# Shaping a minibinder for a DUF7000 protein

The target is a DUF7000 domain-containing protein from Apibacter adventoris: MKKKDLNYLVSVYKEQQGDMQVAYSELVKYVQKLKTLFSKELGQKFSFGNVFQGYMDYTYFYLSNDHLKNKKLKLGLVLNHKEMRFEIWLLGQTKEIQRKYWNLLKDTKWVKGSEIPQYSVFEVVLVDNPNFNDLGTIN

The starting design is a 74-residue minibinder: MSEEEELLERARKKIRERQKKKEKKFDEFVKEQEKKNGYDPLDPKNPKFNPSLQRRFMLEFILFLYLVLEELPF

Predicted starting complex, target first:
């Protein structure tokens, strides 16, 4: 699509109502349930932030603790909607911190390519093809 | 190479060594699960796929990654 006419985009948006809204809502609920389960297992090592819904692009929550905070870092568990996979991100609280740790970690397997990511130190694929079934049987 | 660059390279070497050590333990965990189940537990096309193993791998990977980050020199 070469042209971005907002009237056209509004009609595309209207055509996607229903199933897309339900799918997006269920994916957000999935991430919320995942946070709840991880809080039970890791709550003594990490504090967990609220789920950020995103704009059908990334749905995520942060993990932090005093050690990470002292380094001005945090972790993010991210559902990447484009790739439909789970990723773990290391983030700096500032651009300066992001660049510092990118430079420190760039020889590790976790940093890919020669360019610093826009929002993170690194973004690692955690589960490339997740199964989204059956969270209903797990509290 | 300046003194600052040499210190940075020594820090990177330490981090790589720690990553390798912790990654080995995680990889052993993964291989043990594959032996127990007779399949890749993260393959959702497998009829024996277990969603709790998917979350367990996520938990173990996050812990492995954090243990490496915990040792960062700066």
């Amino acid at each position: 699509m070469k042209k971005k006419d907002l009237n056209y985009l509004v009609s595309v948006y209207k055509e996607q109502q229903g199933d897309m809204q339900v799918a997006y809502s269920e994916l957000v609920k999935y991430v919320q349930k995942l946070k709840t389960l991880f809080s039970k297992e890791l709550g003594q090592k990490f504090s967990f932030g609220n789920v950020f819904q995103g704009y059908m692009d990334y749905t995520y929550f942060y993990l932090s603790n005093d050690h990470l905070k002292n380094k001005k870092l945090k972790l993010g568990l991210v559902l990447n909607h484009k790739e439909m996979r789970f990723e773990i991100w290391l983030l700096g609280q500032t651009k300066e911190i992001q660049r510092k740790y990118w430079n420190l970690l760039k020889d590790t397997k976790w940093v890919k390519g020669s360019e610093i990511p826009q929002y993170s130190v690194f973004e690692v694929v955690l589960v490339d093809n997740p199964n989204f079934n059956d969270l209903g049987t797990i509290n | 190479m300046s003194e600052e660059e040499e210190l940075l390279e020594r820090a990177r070497k330490k981090i790589r060594e720690r990553q390798k050590k912790k990654e080995k333990k995680f990889d052993e965990f993964v291989k043990e699960q594959e032996k127990k189940n007779g399949y890749d537990p993260l393959d959702p096309k497998n009829p024996k796929f277990n969603p709790s193993l998917q979350r367990r791998f996520m938990l173990e990977f996050i812990l492995f990654l954090y243990l490496v980050l915990e040792e960062l020199p700066f």

The site is a largely hydrophobic surface where target helices, carrying F38 and L42, meet strands carrying F86, I88 and L126. The binder's second helix lies along it. Its first helix covers the target's stretch from N103 to W110, and the connecting loop passes target N129 and N131.

All structures and effects on binding described here are computed predictions, not measurements. Each design is compared with the current lead, and its substitutions carry forward only if it takes over that role.

## Design 1

L8I + Q19Y + I62K gives far lower predicted affinity, with no reliable bound structure. In the lead's first helix, L8 touches target L104, and Q19 touches target T108 and W110. On the second, I62 meets target F38. Burying lysine's charge there is a likely problem, though the substitutions cannot be separated.

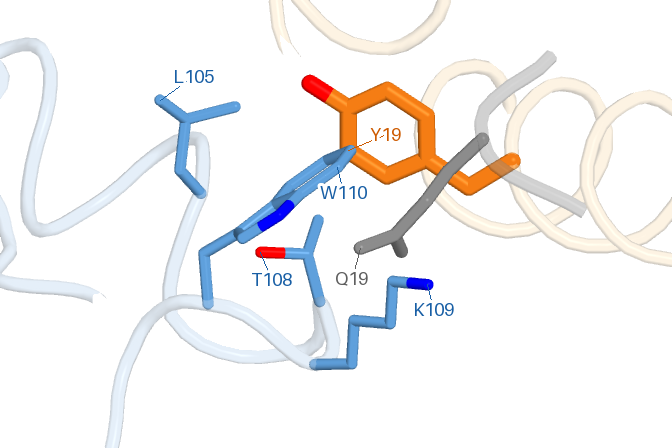
Q19Y beside target L105, T108, K109 and W110, with the old side chain gray, the new one orange and target residues blue. Here and below, any dashes link polar atoms that lie close in one sampled model; a bond that most other predictions lack is treated as absent in the text.

## Design 2

With L59M + L63V + E70Y, predicted affinity is again much lower, and the binder's placement is uncertain. Both original leucines rest against target L42, while binder E70 only grazes target H67. Flexible methionine and shorter valine may fit the target helix less snugly.

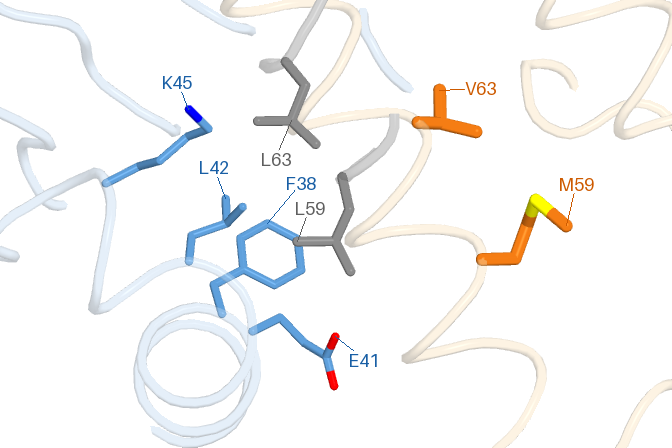
L59M + L63V laid onto the lead's pose, with target F38, E41, L42 and K45.

## Design 3

R12I + L59W + I62W lowers predicted affinity sharply, leaving no dependable pose. Isoleucine cannot reproduce the hydrogen bonding between binder R12 and target N103. Binder L59 and I62 both contact target F38, so bulky tryptophans could also overcrowd that patch.

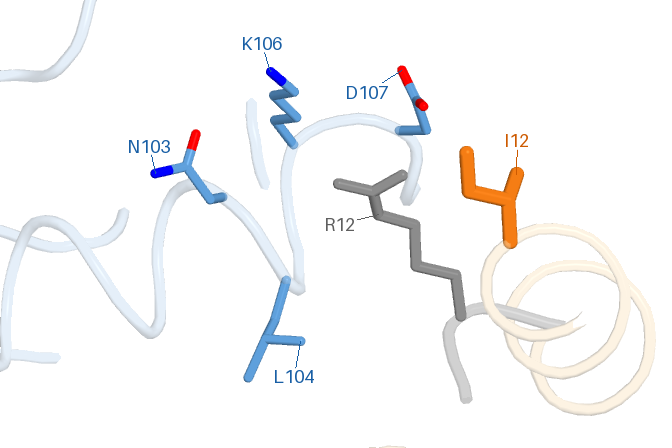
R12I with target N103, L104, K106 and D107.

## Design 4

Predicted affinity for Q54S + M58L + F74W is far lower, and no convincing complex emerges. In the lead, Q54 hydrogen-bonds to target Y30 and N131, M58 reaches among target L34, F38, F86, L126 and V127, and the terminal F74 touches target L104. Serine and leucine may lack the necessary reach.

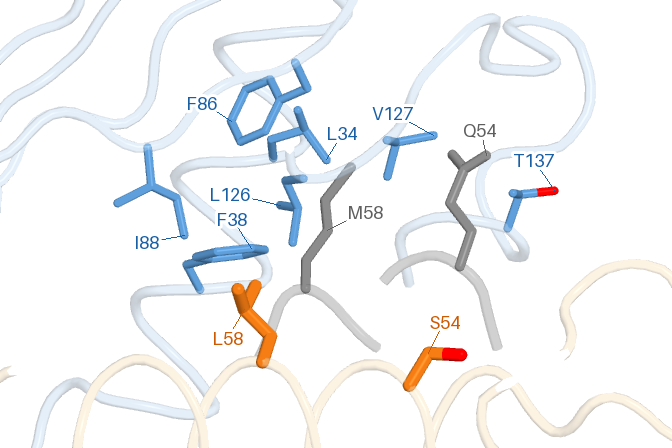
Q54S + M58L with target residues including L34, F38, F86, L126 and V127.

## Design 5

R16Y + L65A + L72I has lower predicted affinity. Y16 gives up the salt bridge to target D107, while I72 keeps the backbone hydrogen bond to target K71. Binder L65 fills space among target L75, I88, W110 and F122, of which alanine reaches only W110. That lost hydrophobic packing is a plausible cause.

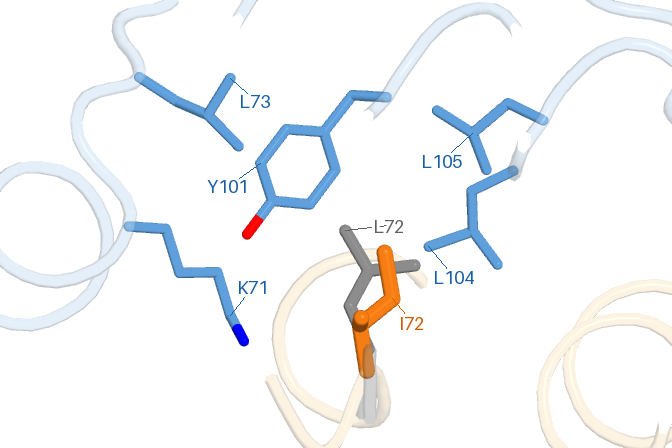
L72I with target K71, L73, Y101, L104 and L105.

## Design 6

L65E + V68G + L72F sends predicted affinity far lower, and the binder cannot be placed reliably. Glutamate would bring charge into L65's hydrophobic pocket. Glycine removes the side chain resting on target W110 and tends to weaken helices, while phenylalanine adds bulk near target K71 and Y101. Any of these could contribute.

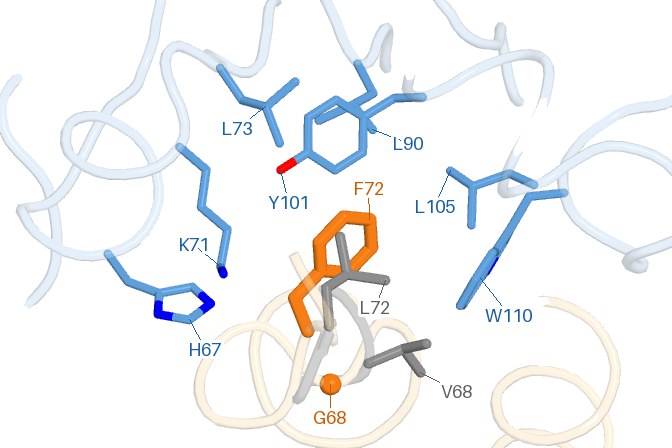
V68G + L72F with target residues including K71, L90, Y101 and W110.

## Design 7

For L69M + L72M, predicted affinity is lower. Near the end of the second helix, M69 keeps target L90 and adds L75 and W110, but binder L65 loses L75 and binder F64 loses W110. M72 lets go of target K71. The longer M69 may simply take over surface its neighbors already cover.

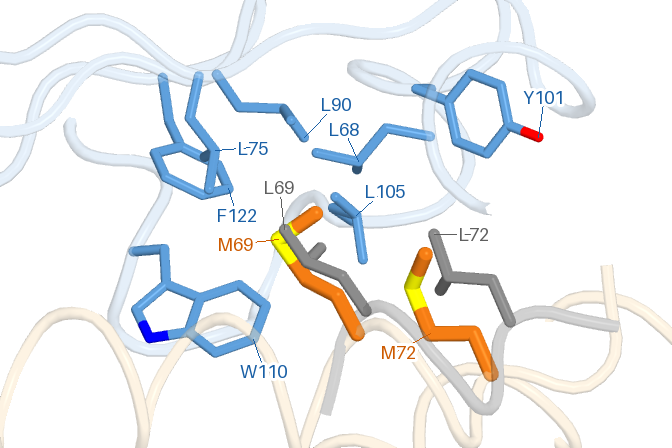
L69M + L72M with target residues including L75, L90, Y101 and W110.

## Design 8

P44V + E70A also lowers predicted affinity. In the binder's loop, valine touches target N129 as proline does, and A70 loses only a marginal contact with target H67. Elsewhere, hydrogen bonds from binder R12 to target N103 and from binder Q54 to target Y30 drop out. The local contacts offer little explanation.

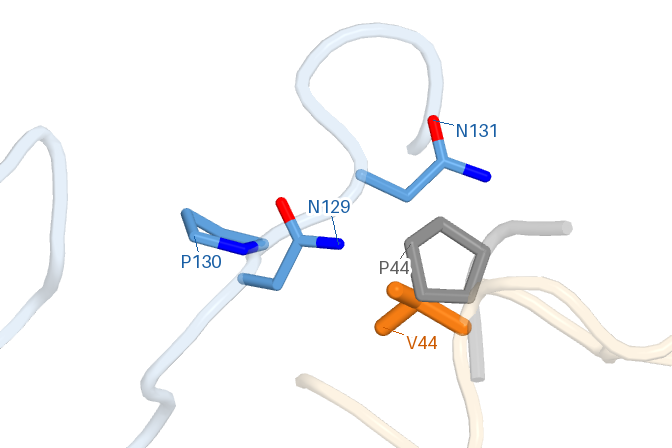
P44V beside target N129, P130 and N131.

## Design 9

L8Y + L59I has higher predicted affinity and becomes the current lead. The larger Y8 spans target N103 as well as L104, while I59 preserves leucine's contacts with target F38, E41 and L42. Binder I62 also gains target F46. Broader coverage and subtle repacking may both help, but neither substitution is tested alone.

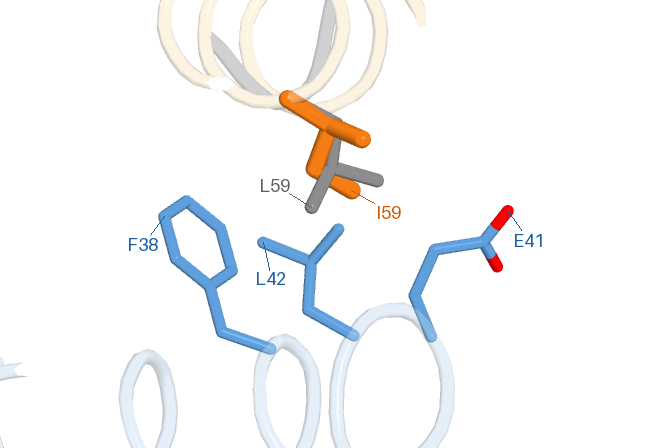
L59I against target F38, E41 and L42.

## Design 10

With L42S + P44G + K45S in the binder's loop, predicted affinity is higher again, making this the current lead. G44 forms backbone hydrogen bonds with target N129 and N131. Where the old residues have no steady contact, S45 hydrogen-bonds to N129 and S42 brushes target V127 and N129. Glycine has the flexibility and backbone NH that proline lacks, which may let the loop settle closer.

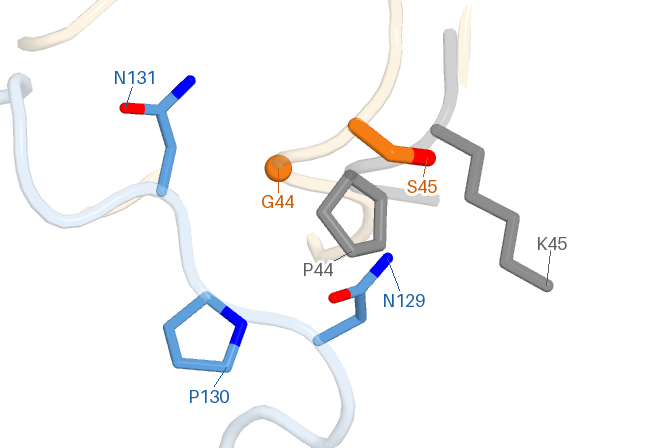
P44G + K45S beside target N129, P130 and N131.

## Design 11

Q19H + F57Y + F64Y raises predicted affinity further and takes over as the current lead. H19 covers target T108 in addition to K109 and W110. Y57 keeps target V127 but loses L126, and Y64 stays on W110. Neither new hydroxyl hydrogen-bonds to the target, so histidine's flat ring is a tempting but unproven explanation.

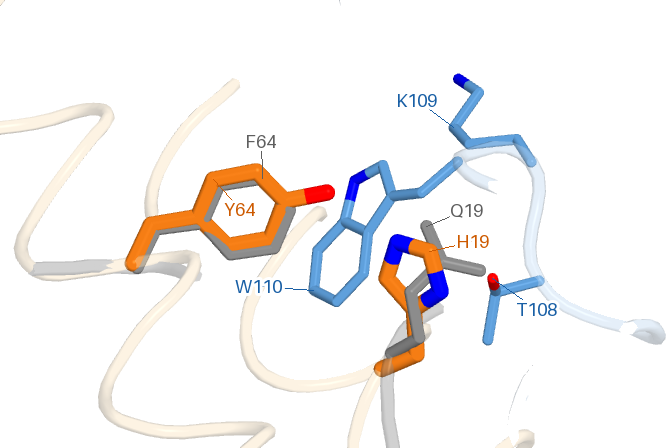
Q19H + F64Y with target T108, K109 and W110.

## Design 12

R16K + F61Y leaves predicted affinity about the same, so the lead stands. K16 loses arginine's salt bridge to target D107. Y61 keeps the ring against target V124 and L126 and adds a hydrogen bond to W110. The effects may cancel, or both may be small.

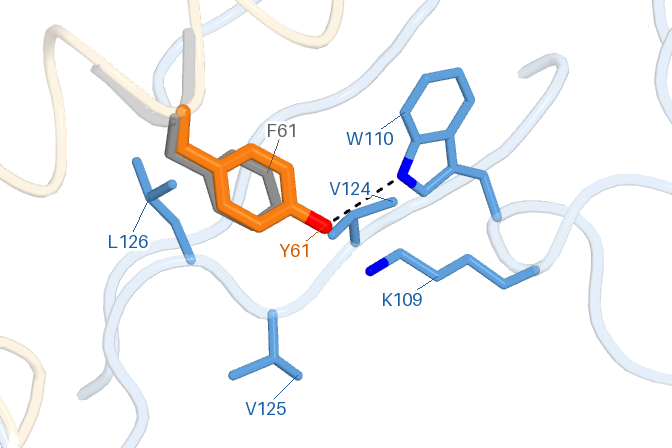
F61Y with target K109, W110, V124, V125 and L126.

## Design 13

Predicted affinity hardly moves with Y66M + L72I, and neither is kept. M66 loses tyrosine's hydrogen bond to target N65 but retains F46 and L68 and adds L75. I72 stays on target Y101 and adds packing against K71 and L105. Hydrophobic contact may compensate for the missing bond.

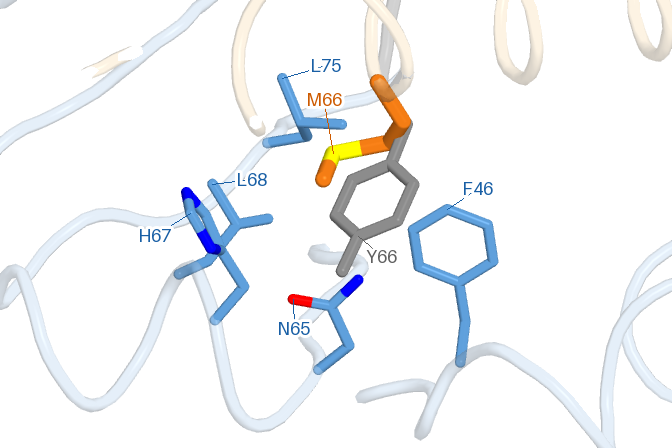
Y66M among target F46, N65, H67, L68 and L75.

## Design 14

F49A + M58L makes predicted affinity far lower. A49 loses the ring's packing on target N131 and D134, L58 falls short of target F86, and binder G44 loses its backbone bond to target N129. M58L also appears in design 4, suggesting that methionine's reach matters, although other substitutions accompany it both times.

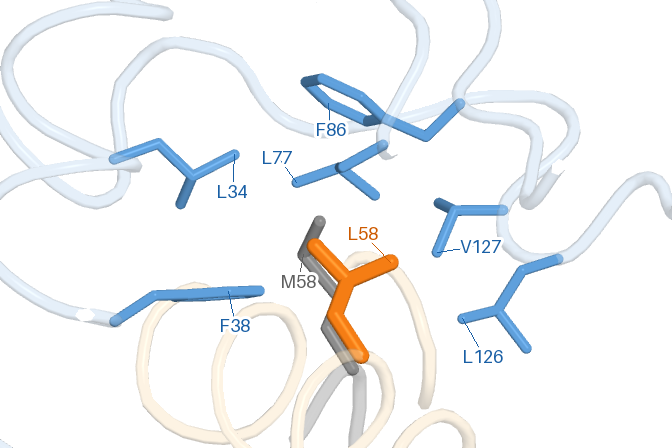
M58L among target L34, F38, L77, F86, L126 and V127.

## Design 15

E17K + L65I + Y66M roughly matches the lead in predicted affinity and does not replace it. Binder position 17 makes no lasting target contact either way. I65 holds target I88 and W110 but loses L75 and F122. M66 again picks up L75, perhaps covering part of the gap.

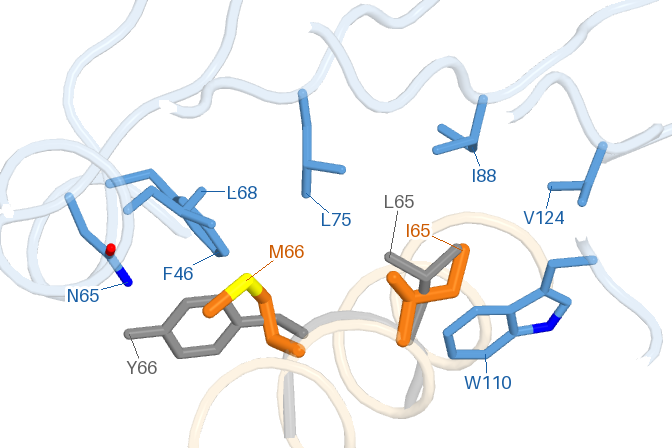
L65I + Y66M with target residues including F46, L68, L75, I88 and W110.

## Design 16

R56N + E70N + F74Q brings lower predicted affinity. Neutral N56 loses the salt bridge to target E41, and Q74 gives up phenylalanine's packing on target K100 and L104. Binder position 70 shifts its backbone hydrogen bond from target H67 to K71. New polar contacts elsewhere apparently do not make up for the losses.

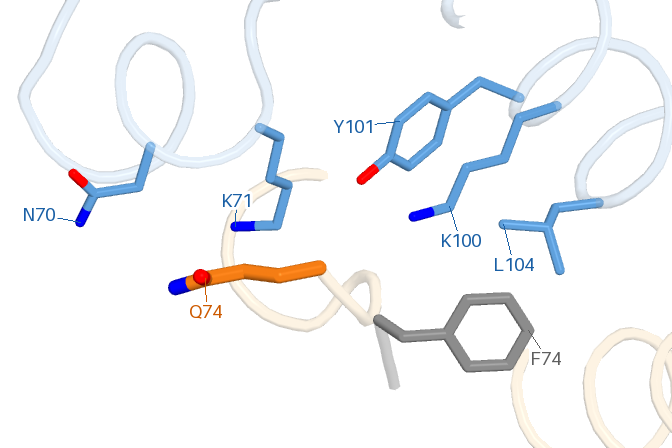
F74Q with target N70, K71, K100, Y101 and L104.

## Design 17

After M58V + I62E, predicted affinity is far lower, with no trustworthy pose. In the lead, M58 reaches target F86, and I62 sits among target F38, F46 and I88. Valine probably leaves a cavity, while glutamate, like lysine in design 1, would bury a charge.

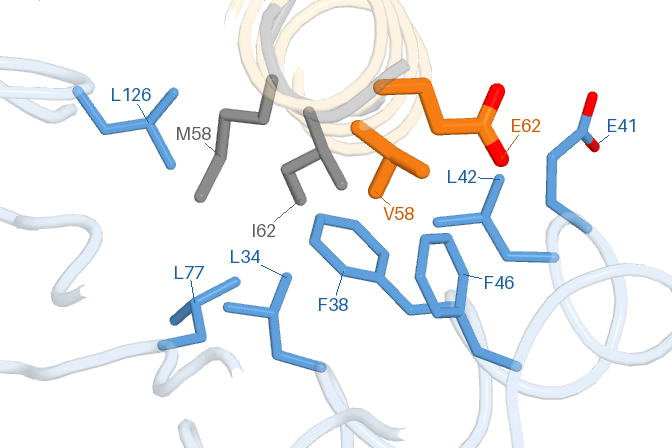
M58V + I62E laid onto the lead's pose, with target residues including F38, F46, L77 and L126.

## Design 18

Y8A + D43S + I59H yields much lower predicted affinity. A8 loses tyrosine's packing on target N103 and L104, and H59 keeps target L42 but loses F38 and E41. Binder position 43 only skims target N129, before and after. The lost packing on both binder helices is the likelier cause.

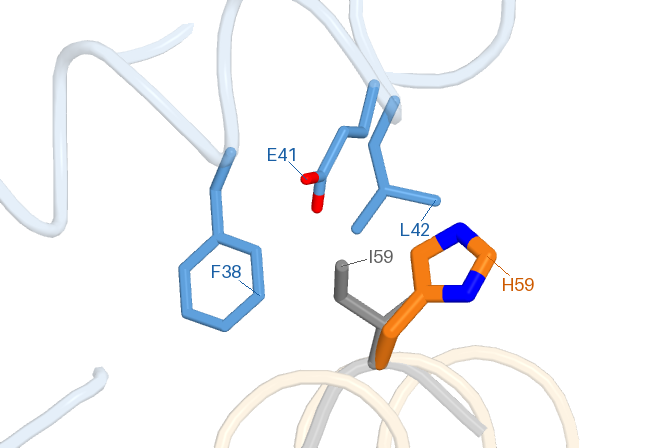
I59H beside target F38, E41 and L42.

## What this target wants from a binder

The best overall is design 11, with far higher predicted affinity than the start. It carries L8Y + Q19H + L42S + P44G + K45S + F57Y + L59I + F64Y.

Its sequence is: MSEEEELYERARKKIRERHKKKEKKFDEFVKEQEKKNGYDPSDGSNPKFNPSLQRRYMIEFILYLYLVLEELPF

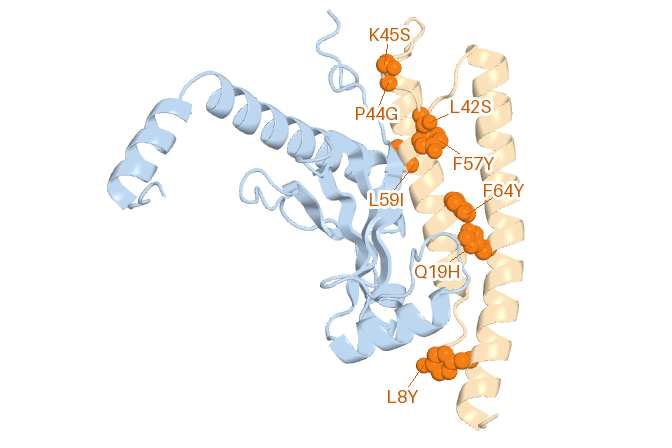
The final complex, with the target pale blue, the binder pale orange and side chains that differ from the start as orange spheres.

Because substitutions always come in groups, preferences at single positions are inferences. Above all, the predictions favor a closely fitted hydrophobic face on the binder's second helix. That means a long, flexible methionine at 58 reaching target F86, isoleucine or leucine at 59 and isoleucine at 62 against target F38, and a leucine-sized side chain at 65 against target I88 and W110. Binder positions 61 and 66 look more tolerant, accepting tyrosine and methionine respectively.

Around this core, the predictions favor rings at binder positions 8 and 19, against target L104 and W110, and small loop residues, G44 and S45, that hydrogen-bond to target N129. They also favor keeping binder F49 and F74 for packing, and R56 opposite target E41.

The changes to avoid, judging by the predictions, are charge at binder positions 62 or 65, tryptophan at 59 or 62, histidine or methionine at 59, shorter branched residues at 58, and cutting packed side chains back to alanine or glycine.